The target is a DUF427 domain-containing protein from Alphaproteobacteria.

Target sequence: MRKKIEAAKANGYRIDLTPHIGWARVSWRGQVIAESDQALVLNETRHNPVIYFPRADAQMSLMQRTAHRSHCSFKGDASYFSLVAGESRAENAVWSYENPISEVAGIKDHLAFYTKAMGADFGIEVEA

Starting nanobody, numbered sequentially along its chain: EVQLVESGGGLVQAGGSLRLSCVASGITLGNYAMAWYRQPPGNERDWVATIGGDRTAYADSVKGRFTVSRDNAKNTLYLQMNSLEPEDTATYYCWDFSEQIWGQGTLVTVSS

Predicted starting complex, target first:
């Protein structure tokens, strides 16, 4: 893993975290599921910027861990959660890197969400 | 349809200034978080500046030289770039965190 990321960086791969400015809020079916002034933005080569929310700022009671997993060579293994509120359910709509590599250690115990671009029921709204 | 359109790029001598604009249509920018990114020729996109509400943040490489702002009456995001250096040569993009969309970009070339 370390040797692979060093080779990618030599070929222009970049990954970093920057603080998000102000509040960030994720709403789902009219319900706020995460809201934070401590969110982070992950910037990665060939990926759109992704906002990561501390778990402490999320409604974890609305989230159910699933057996779904994925792997990123440069971030590690992602665990997934479904959103569940009453009869509403969004399968595997939330992911987390629970053991991230050192370059992005700051996203440990943070959550990322599928956004408005993935459907009308998702959205990130940044409050002024 | 939601769109972001950048303009104001061009060729400028080192030490010069440019002001970039990003005009939004189909949405109201308001106080929602927006950012400028840039992609140098042959390289990956880099974060430049973010504005959200009354707060701003800048990449270290542009602090003191670049200022992000917006004019809600014109639904436009700005990037004032002063003391330009050849390393600032890039295509500049605006990004909307809520809508998850990019503009098409405007090219800035800084000659020595």
């Amino acid at each position: 893993m370390r040797k692979k990321i060093e080779a990618a960086k030599a070929n222009g791969y970049r990954i970093d975290l920057t603080p998000h400015i102000g509040w960030a809020r994720v709403s789902w079916r009219g319900q706020v599921i995460a809201e934070s002034d401590q969110a982070l933005v992950l910037n990665e080569t060939r990926h759109n910027p992704v906002i990561y929310f501390p778990r402490a700022d999320a409604q974890m009671s609305l989230m159910q861990r699933t057996a779904h997993r994925s792997h990123c060579s440069f971030k590690g293994d992602a665990s997934y959660f479904s959103l569940v509120a009453g009869e509403s359910r969004a399968e595997n709509a939330v992911w987390s890197y629970e053991n991230p590599i050192s370059e992005v250690a700051g996203i440990k115990d943070h959550l990322a969400f599928y956004t408005k671009a993935m459907g009308a029921d998702f959205g990130i709204e940044v409050e002024a | 349809e939601v769109q972001l359109v950048e303009s104001g790029g061009g060729l400028v001598q080192a030490g010069g200034s440019l002001r970039l604009s990003c005009v939004a249509s189909g949405i109201t920018l308001g106080n929602y978080a927006m950012a400028w990114y840039r992609q140098p020729p042959g390289n990956e996109r880099d974060w430049v500046a973010t504005i959200g509400g009354d707060r701003t943040a800048y990449a270290d490489s542009v602090k003191g030289r670049f200022t992000v702002s917006r004019d809600n009456a014109k639904n436009t995001l700005y990037l004032q770039m002063n003391s330009l250096e050849p390393e600032d040569t890039a295509t500049y993009y605006c990004w909307d965190f809520s809508e998850q969309i990019w503009g098409q970009g405007t090219l800035v070339t800084v000659s020595s």

All structures and binding effects described here are computed, and none is measured.

## Step 1: Positions 52 and 98

What does G52L/S98N do to the starting nanobody?

It makes the nanobody less likely to bind, by the model. Originally, G52 in CDR2 grazes target I21, and S98 in CDR3 hydrogen-bonds to the backbone of target I124. The variant has no reliable pose. Leucine may crowd a spot suited to glycine, but the two mutations cannot be judged separately here.

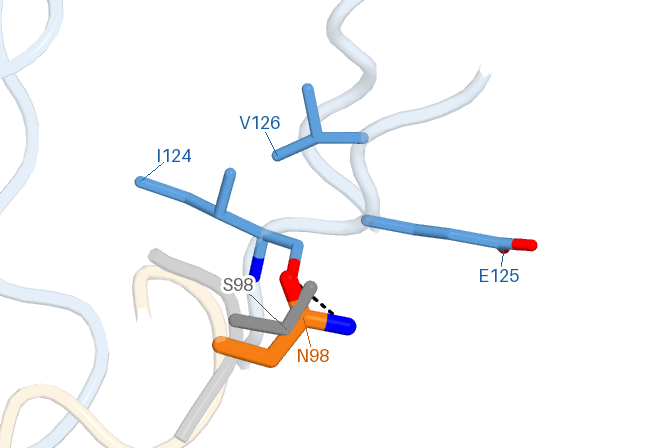
S98N near target I124, E125 and V126, with the old side chain gray, the new one orange and the target's residues blue. Only one of the repeated predictions is pictured each time, with dashes for its possible hydrogen bonds; the text follows the consensus of the predictions, so the two can differ.

## Step 2: Positions 53 and 100

How does G53Y/Q100L compare with the starting design?

Predicted binding is less likely. Before the change, G53 in CDR2 lies at the edge of target A128, and Q100 in CDR3 rests against target T115. The model cannot place the variant with confidence. Either the added ring or the loss of a polar group beside threonine could be responsible.

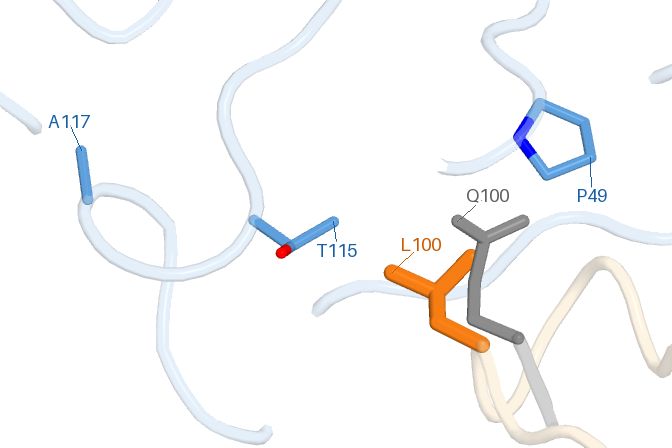
Q100L near target P49, T115 and A117.

## Step 3: Positions 98 and 99

What happens when S98V/E99F puts two hydrophobic residues in CDR3?

The modelled chance of binding falls, and the starting design remains the current lead. Valine lacks the hydroxyl of S98, the residue bonded to target I124, while phenylalanine cannot keep the salt bridge from E99 to target K116. No dependable pose emerges, perhaps because neighboring polar contacts go together.

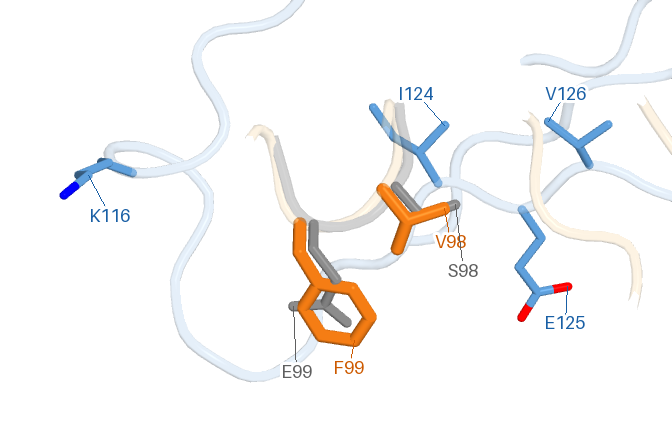
S98V/E99F near target K116, I124, E125 and V126.

## Step 4: Positions 98 and 100

What is the effect of S98N/Q100E in CDR3?

The variant is far more likely to bind, by the model, and becomes the current lead. Where Q100 only rested against target T115, E100 hydrogen-bonds to it and also contacts target A117. A carboxylate is a good acceptor for a threonine hydroxyl.

The pose shifts too. Binder residue 98 now bonds to the backbone of A128, the target's last residue, instead of I124. In CDR1, Y32 moves from target E125 to A128, and A33 trades its contact with target V126 for a backbone-to-backbone hydrogen bond with A128. This step alone cannot assign the gain to either mutation.

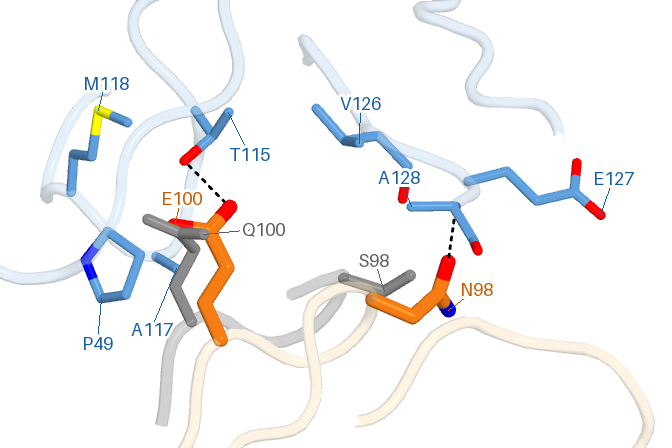
S98N/Q100E near target T115, A117, M118 and V126 to A128.

## Step 5: Position 100

How does the current lead respond to E100D?

It becomes far less likely to bind, by the model. E100 reaches target T115 and A117, whereas the aspartate variant has no trustworthy pose. Aspartate keeps the charge but is one carbon shorter, which suggests that reach matters here.

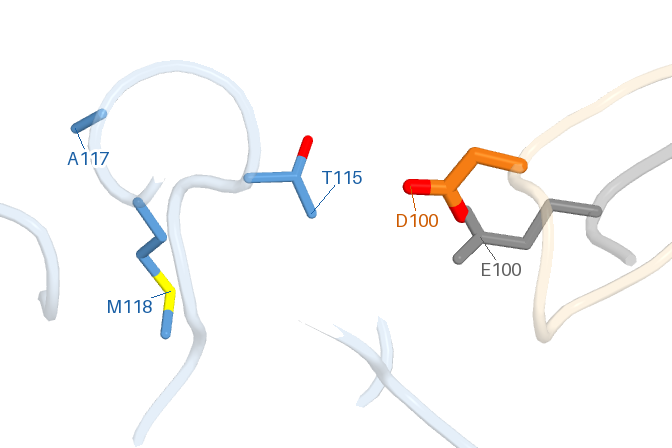
E100D near target T115, A117 and M118.

## Step 6: Position 99

What does the same swap do next door, as E99D?

The predicted likelihood of binding is about the same, so the current lead stays. In this pose, binder E99 no longer has its salt bridge to target K116 and only brushes target A117, as does D99. With so little contact, the length of this acid seems unimportant.

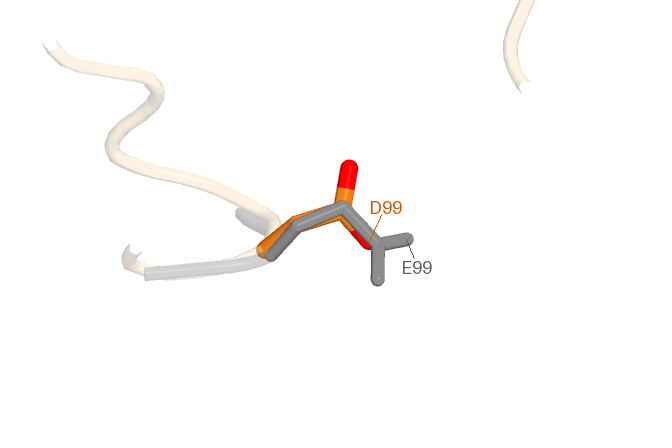
E99D, with no target residue close enough to be drawn.

## Step 7: Position 100

What follows from E100A?

Binding becomes far less likely in the model. Alanine makes no lasting target contact, giving up both T115 and A117. Binder N98 also loses its bond to target A128, although binder R55 gains contact with target I21. The glutamate therefore appears to steady CDR3 beyond its own position.

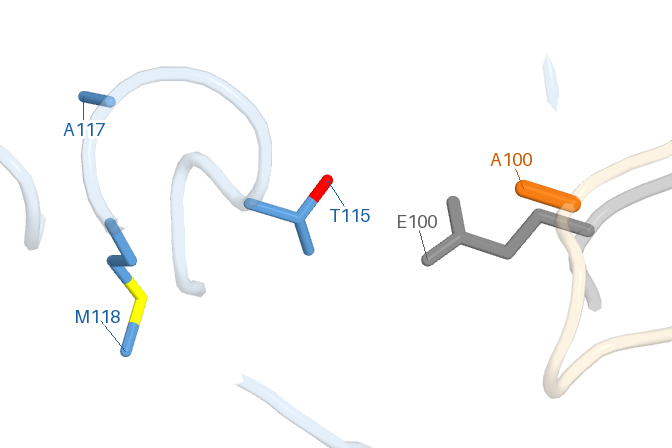
E100A near target T115, A117 and M118.

## Step 8: Position 97

How does F97P in CDR3 fare?

By the model, it is much less likely to bind. The F97 ring nestles against target H20, V41 and I51, while proline only skims target I51 and A128. This largely hydrophobic patch probably needs a big side chain to cover it, and proline may also constrain the loop.

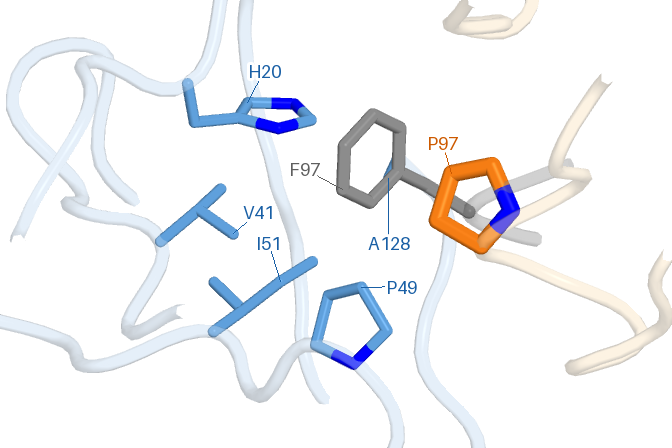
F97P near target H20, V41, P49, I51 and A128.

## Step 9: Position 99

What does E99W change?

The modelled chance of binding drops sharply. E99 only just reaches target A117, and tryptophan finds no stable contact. Elsewhere, binder Y32 and A33 lose target A128, and binder F97 loses target H20. Binder Y32 and N98 return to target E125 and I124, as in the starting arrangement. A bulky ring may unsettle the loop even from a position with little contact.

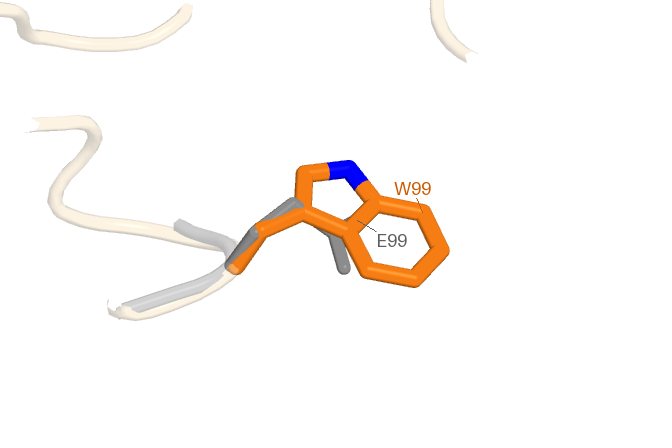
E99W, with the old binder laid onto the new pose and no target residue close enough to be drawn.

## Step 10: Position 50

What comes of T50W in CDR2?

This variant is far less likely to bind, by the model. T50 sits against target I21, whereas tryptophan meets target H20 and the pose shifts. Binder F97 loses H20, and binder Y32 and A33 lose target A128.

New contacts include a backbone hydrogen bond from binder N31 to target V126 and a salt bridge from binder E44 to target R46. These apparently do not compensate for what the large ring displaces.

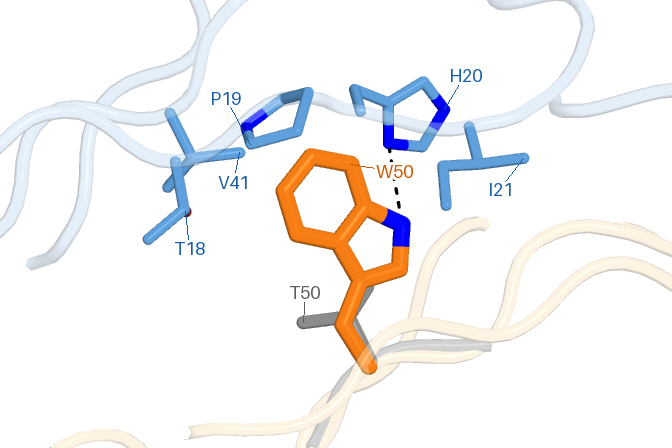
T50W near target T18, H20, I21 and V41, with the old binder laid onto the new pose.

## Step 11: Position 97

Does the hydroxyl added by F97Y matter?

Yes, the model finds the variant less likely to bind. Both rings lie against target H20, V41 and I51, so the contacts do not explain the difference. One possibility is that a polar hydroxyl is costly to bury beside valine and isoleucine.

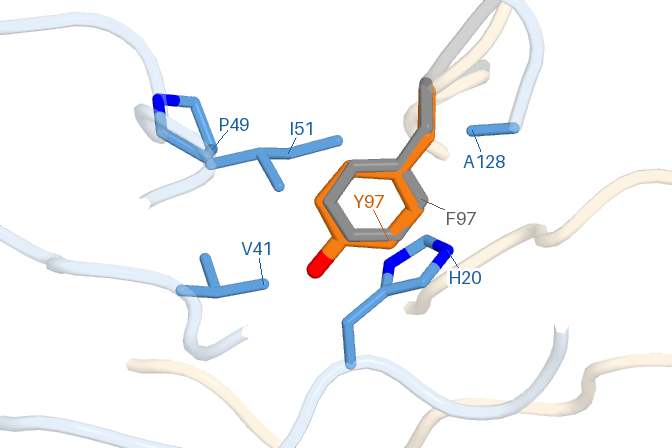
F97Y near target H20, V41, P49 and I51.

## Step 12: Positions 33 and 100

How does A33Y/E100V measure up against the current lead?

It is predicted to be much less likely to bind, and its pose is uncertain. Valine cannot reproduce the side-chain hydrogen bond from E100 to target T115. Tyrosine adds bulk where the A33 backbone bonds to target A128. Either could contribute, although step 7 shows that losing the glutamate is costly by itself.

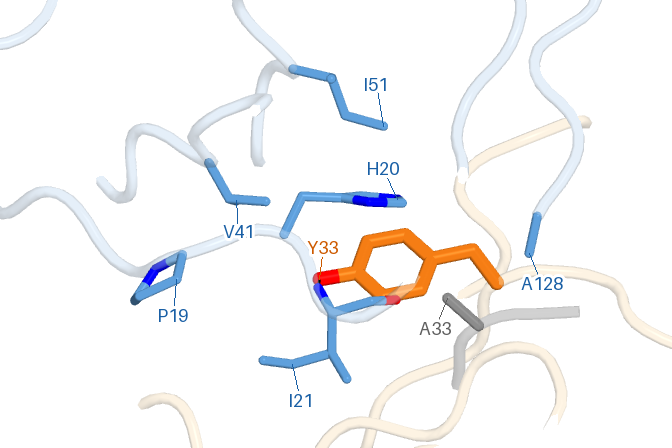
A33Y near target H20, I21, V41, I51 and A128.

## Step 13: Positions 95 and 100

What is the result of W95V/E100H in CDR3?

Binding is far less likely, by the model, which settles on no convincing pose. W95 lies against target N48 and P49, and valine offers much less surface. Histidine can hydrogen-bond, but lacks the charge and shape that E100 presents to target T115. Their separate costs are unknown.

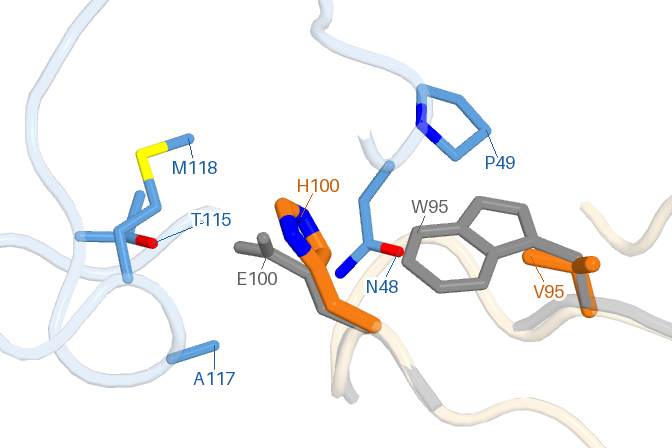
W95V/E100H near target N48, P49, T115 and A117, with the variant laid onto the earlier design's pose.

## Step 14: Positions 52 and 57

What does G52R/A57F do in CDR2?

It greatly lowers the predicted likelihood of binding. G52 lightly contacts target I21 and G22, and A57 rests on the same isoleucine. With both enlarged, the model cannot position the nanobody reliably. This surface may leave too little room for one or both replacements.

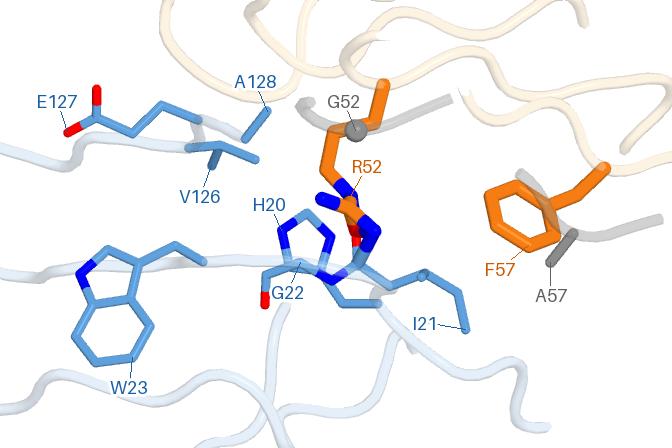
G52R/A57F near target H20, I21, G22 and W23.

## Step 15: Position 33

How does A33L in CDR1 perform?

The model rates it far less likely to bind. Leucine contacts target H20 and V126, but the backbone bond from A33 to target A128 disappears. Binder Y32 and N98 also lose A128, and binder F97 loses H20. Gains elsewhere, including a salt bridge from binder E44 to target R46, seem insufficient. Alanine's small size probably lets the two backbones meet.

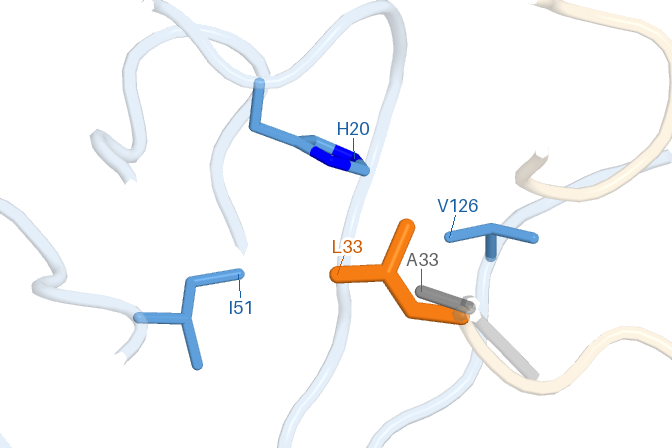
A33L near target H20, I51 and V126, with the old binder laid onto the new pose.

## Step 16: Positions 32 and 98

What happens with Y32D/N98I?

The computed chance of binding falls steeply, and no clear pose remains. Binder Y32 hydrogen-bonds to target E127 and lies against it and A128, while binder N98 bonds to the A128 backbone. Aspartate may repel E127, and isoleucine has no polar side-chain group. Either could loosen the hold on the target's end.

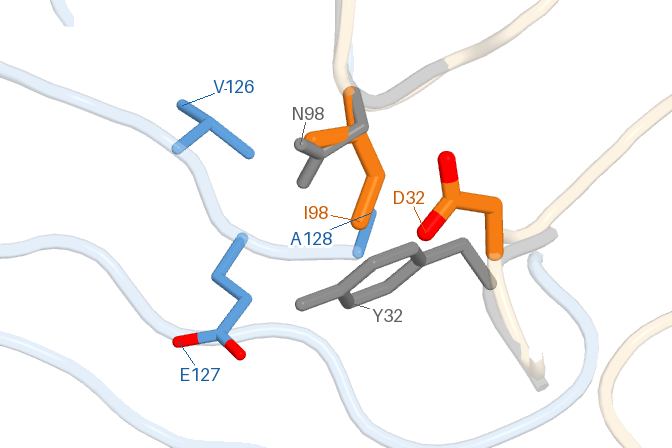
Y32D/N98I near target V126, E127 and A128.

## Step 17: Position 98

What does N98S, restoring the original serine, do?

The variant is more likely to bind, by the model, and becomes the current lead. Both residues hydrogen-bond to the backbone of target A128, so the contacts give no reason for the gain, though serine may fit more easily. Only Q100E now differs from the start, which isolates it as the source of the overall improvement.

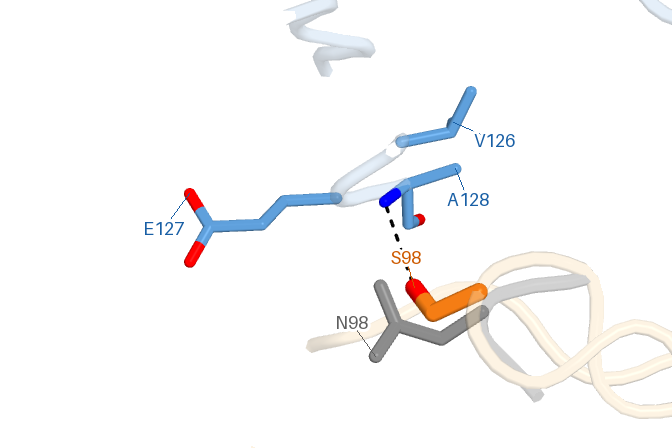
N98S near target V126, E127 and A128.

## Step 18: Positions 50 and 98

How does T50F/S98I compare with this lead?

It is much less likely to bind in the model and has no well-defined pose. Phenylalanine enlarges the residue beside target I21, and isoleucine removes the hydroxyl from the residue bonded to target A128. Crowding, as suspected in step 10, and a lost hydrogen bond are both plausible causes.

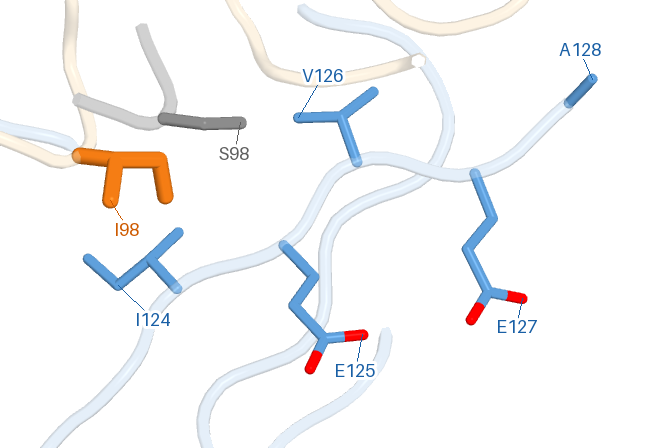
S98I near target I124 to A128.

## Step 19: Position 52

What is the effect of G52I in CDR2?

By the model, binding becomes far less likely. Glycine scarcely meets target I21, while isoleucine contacts target H20, I21 and V126. However, the pose shifts: binder Y32 and A33 lose target A128, binder F97 loses H20, and binder S98 bonds to target I124 again. The added bulk seems to win local contact at the expense of the wider fit.

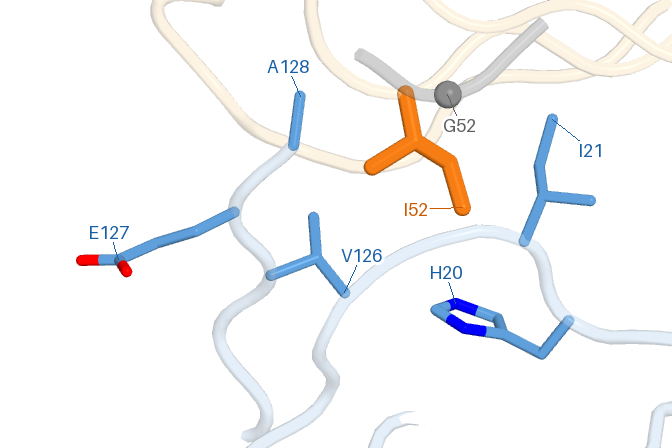
G52I near target H20, I21 and V126 to A128.

## What the target wants

The best design is the lead from step 17, carrying only Q100E. It is predicted to be far more likely to bind than the start, and its interface is modelled with confidence.

Final sequence: EVQLVESGGGLVQAGGSLRLSCVASGITLGNYAMAWYRQPPGNERDWVATIGGDRTAYADSVKGRFTVSRDNAKNTLYLQMNSLEPEDTATYYCWDFSEEIWGQGTLVTVSS

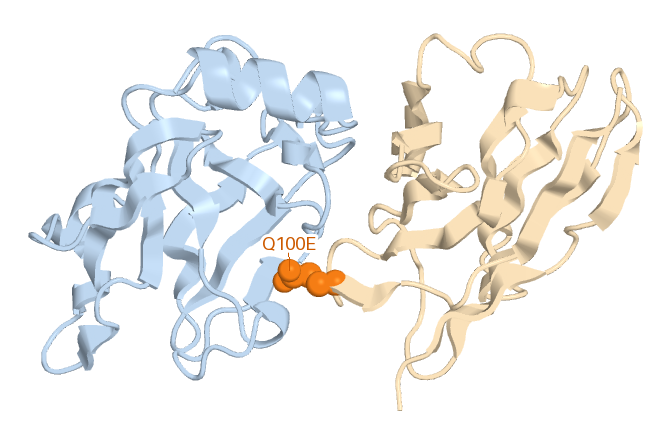
The whole final complex, with the target pale blue, the binder pale orange and the side chain that differs from the start shown as orange spheres.

The predictions favor glutamate at binder position 100, apparently for its reach and its hydrogen bond to target T115. They favor phenylalanine at binder position 97, over both proline and tyrosine, against target H20, V41 and I51. At the target's end, they favor binder Y32 against E127 and A128, with a small A33 and a small, polar S98 bonding to the A128 backbone. Binder position 99 accepts either acid, but not tryptophan.

The modelled interface also rests on binder W95 and W102 against target N48 and P49, and on binder T50 and A57 against target I21. In the framework, binder Y37 hydrogen-bonds to target N43, binder D46 forms a salt bridge with target R14, and binder W47 meets target T18. The framework positions are untested, and Y32, A57 and W95 are changed only in pairs.

Above all, the predictions favor keeping the glutamate at binder position 100 and avoiding bulk at binder positions 33, 50 and 52, where larger side chains find new contacts but cost the hold on target A128.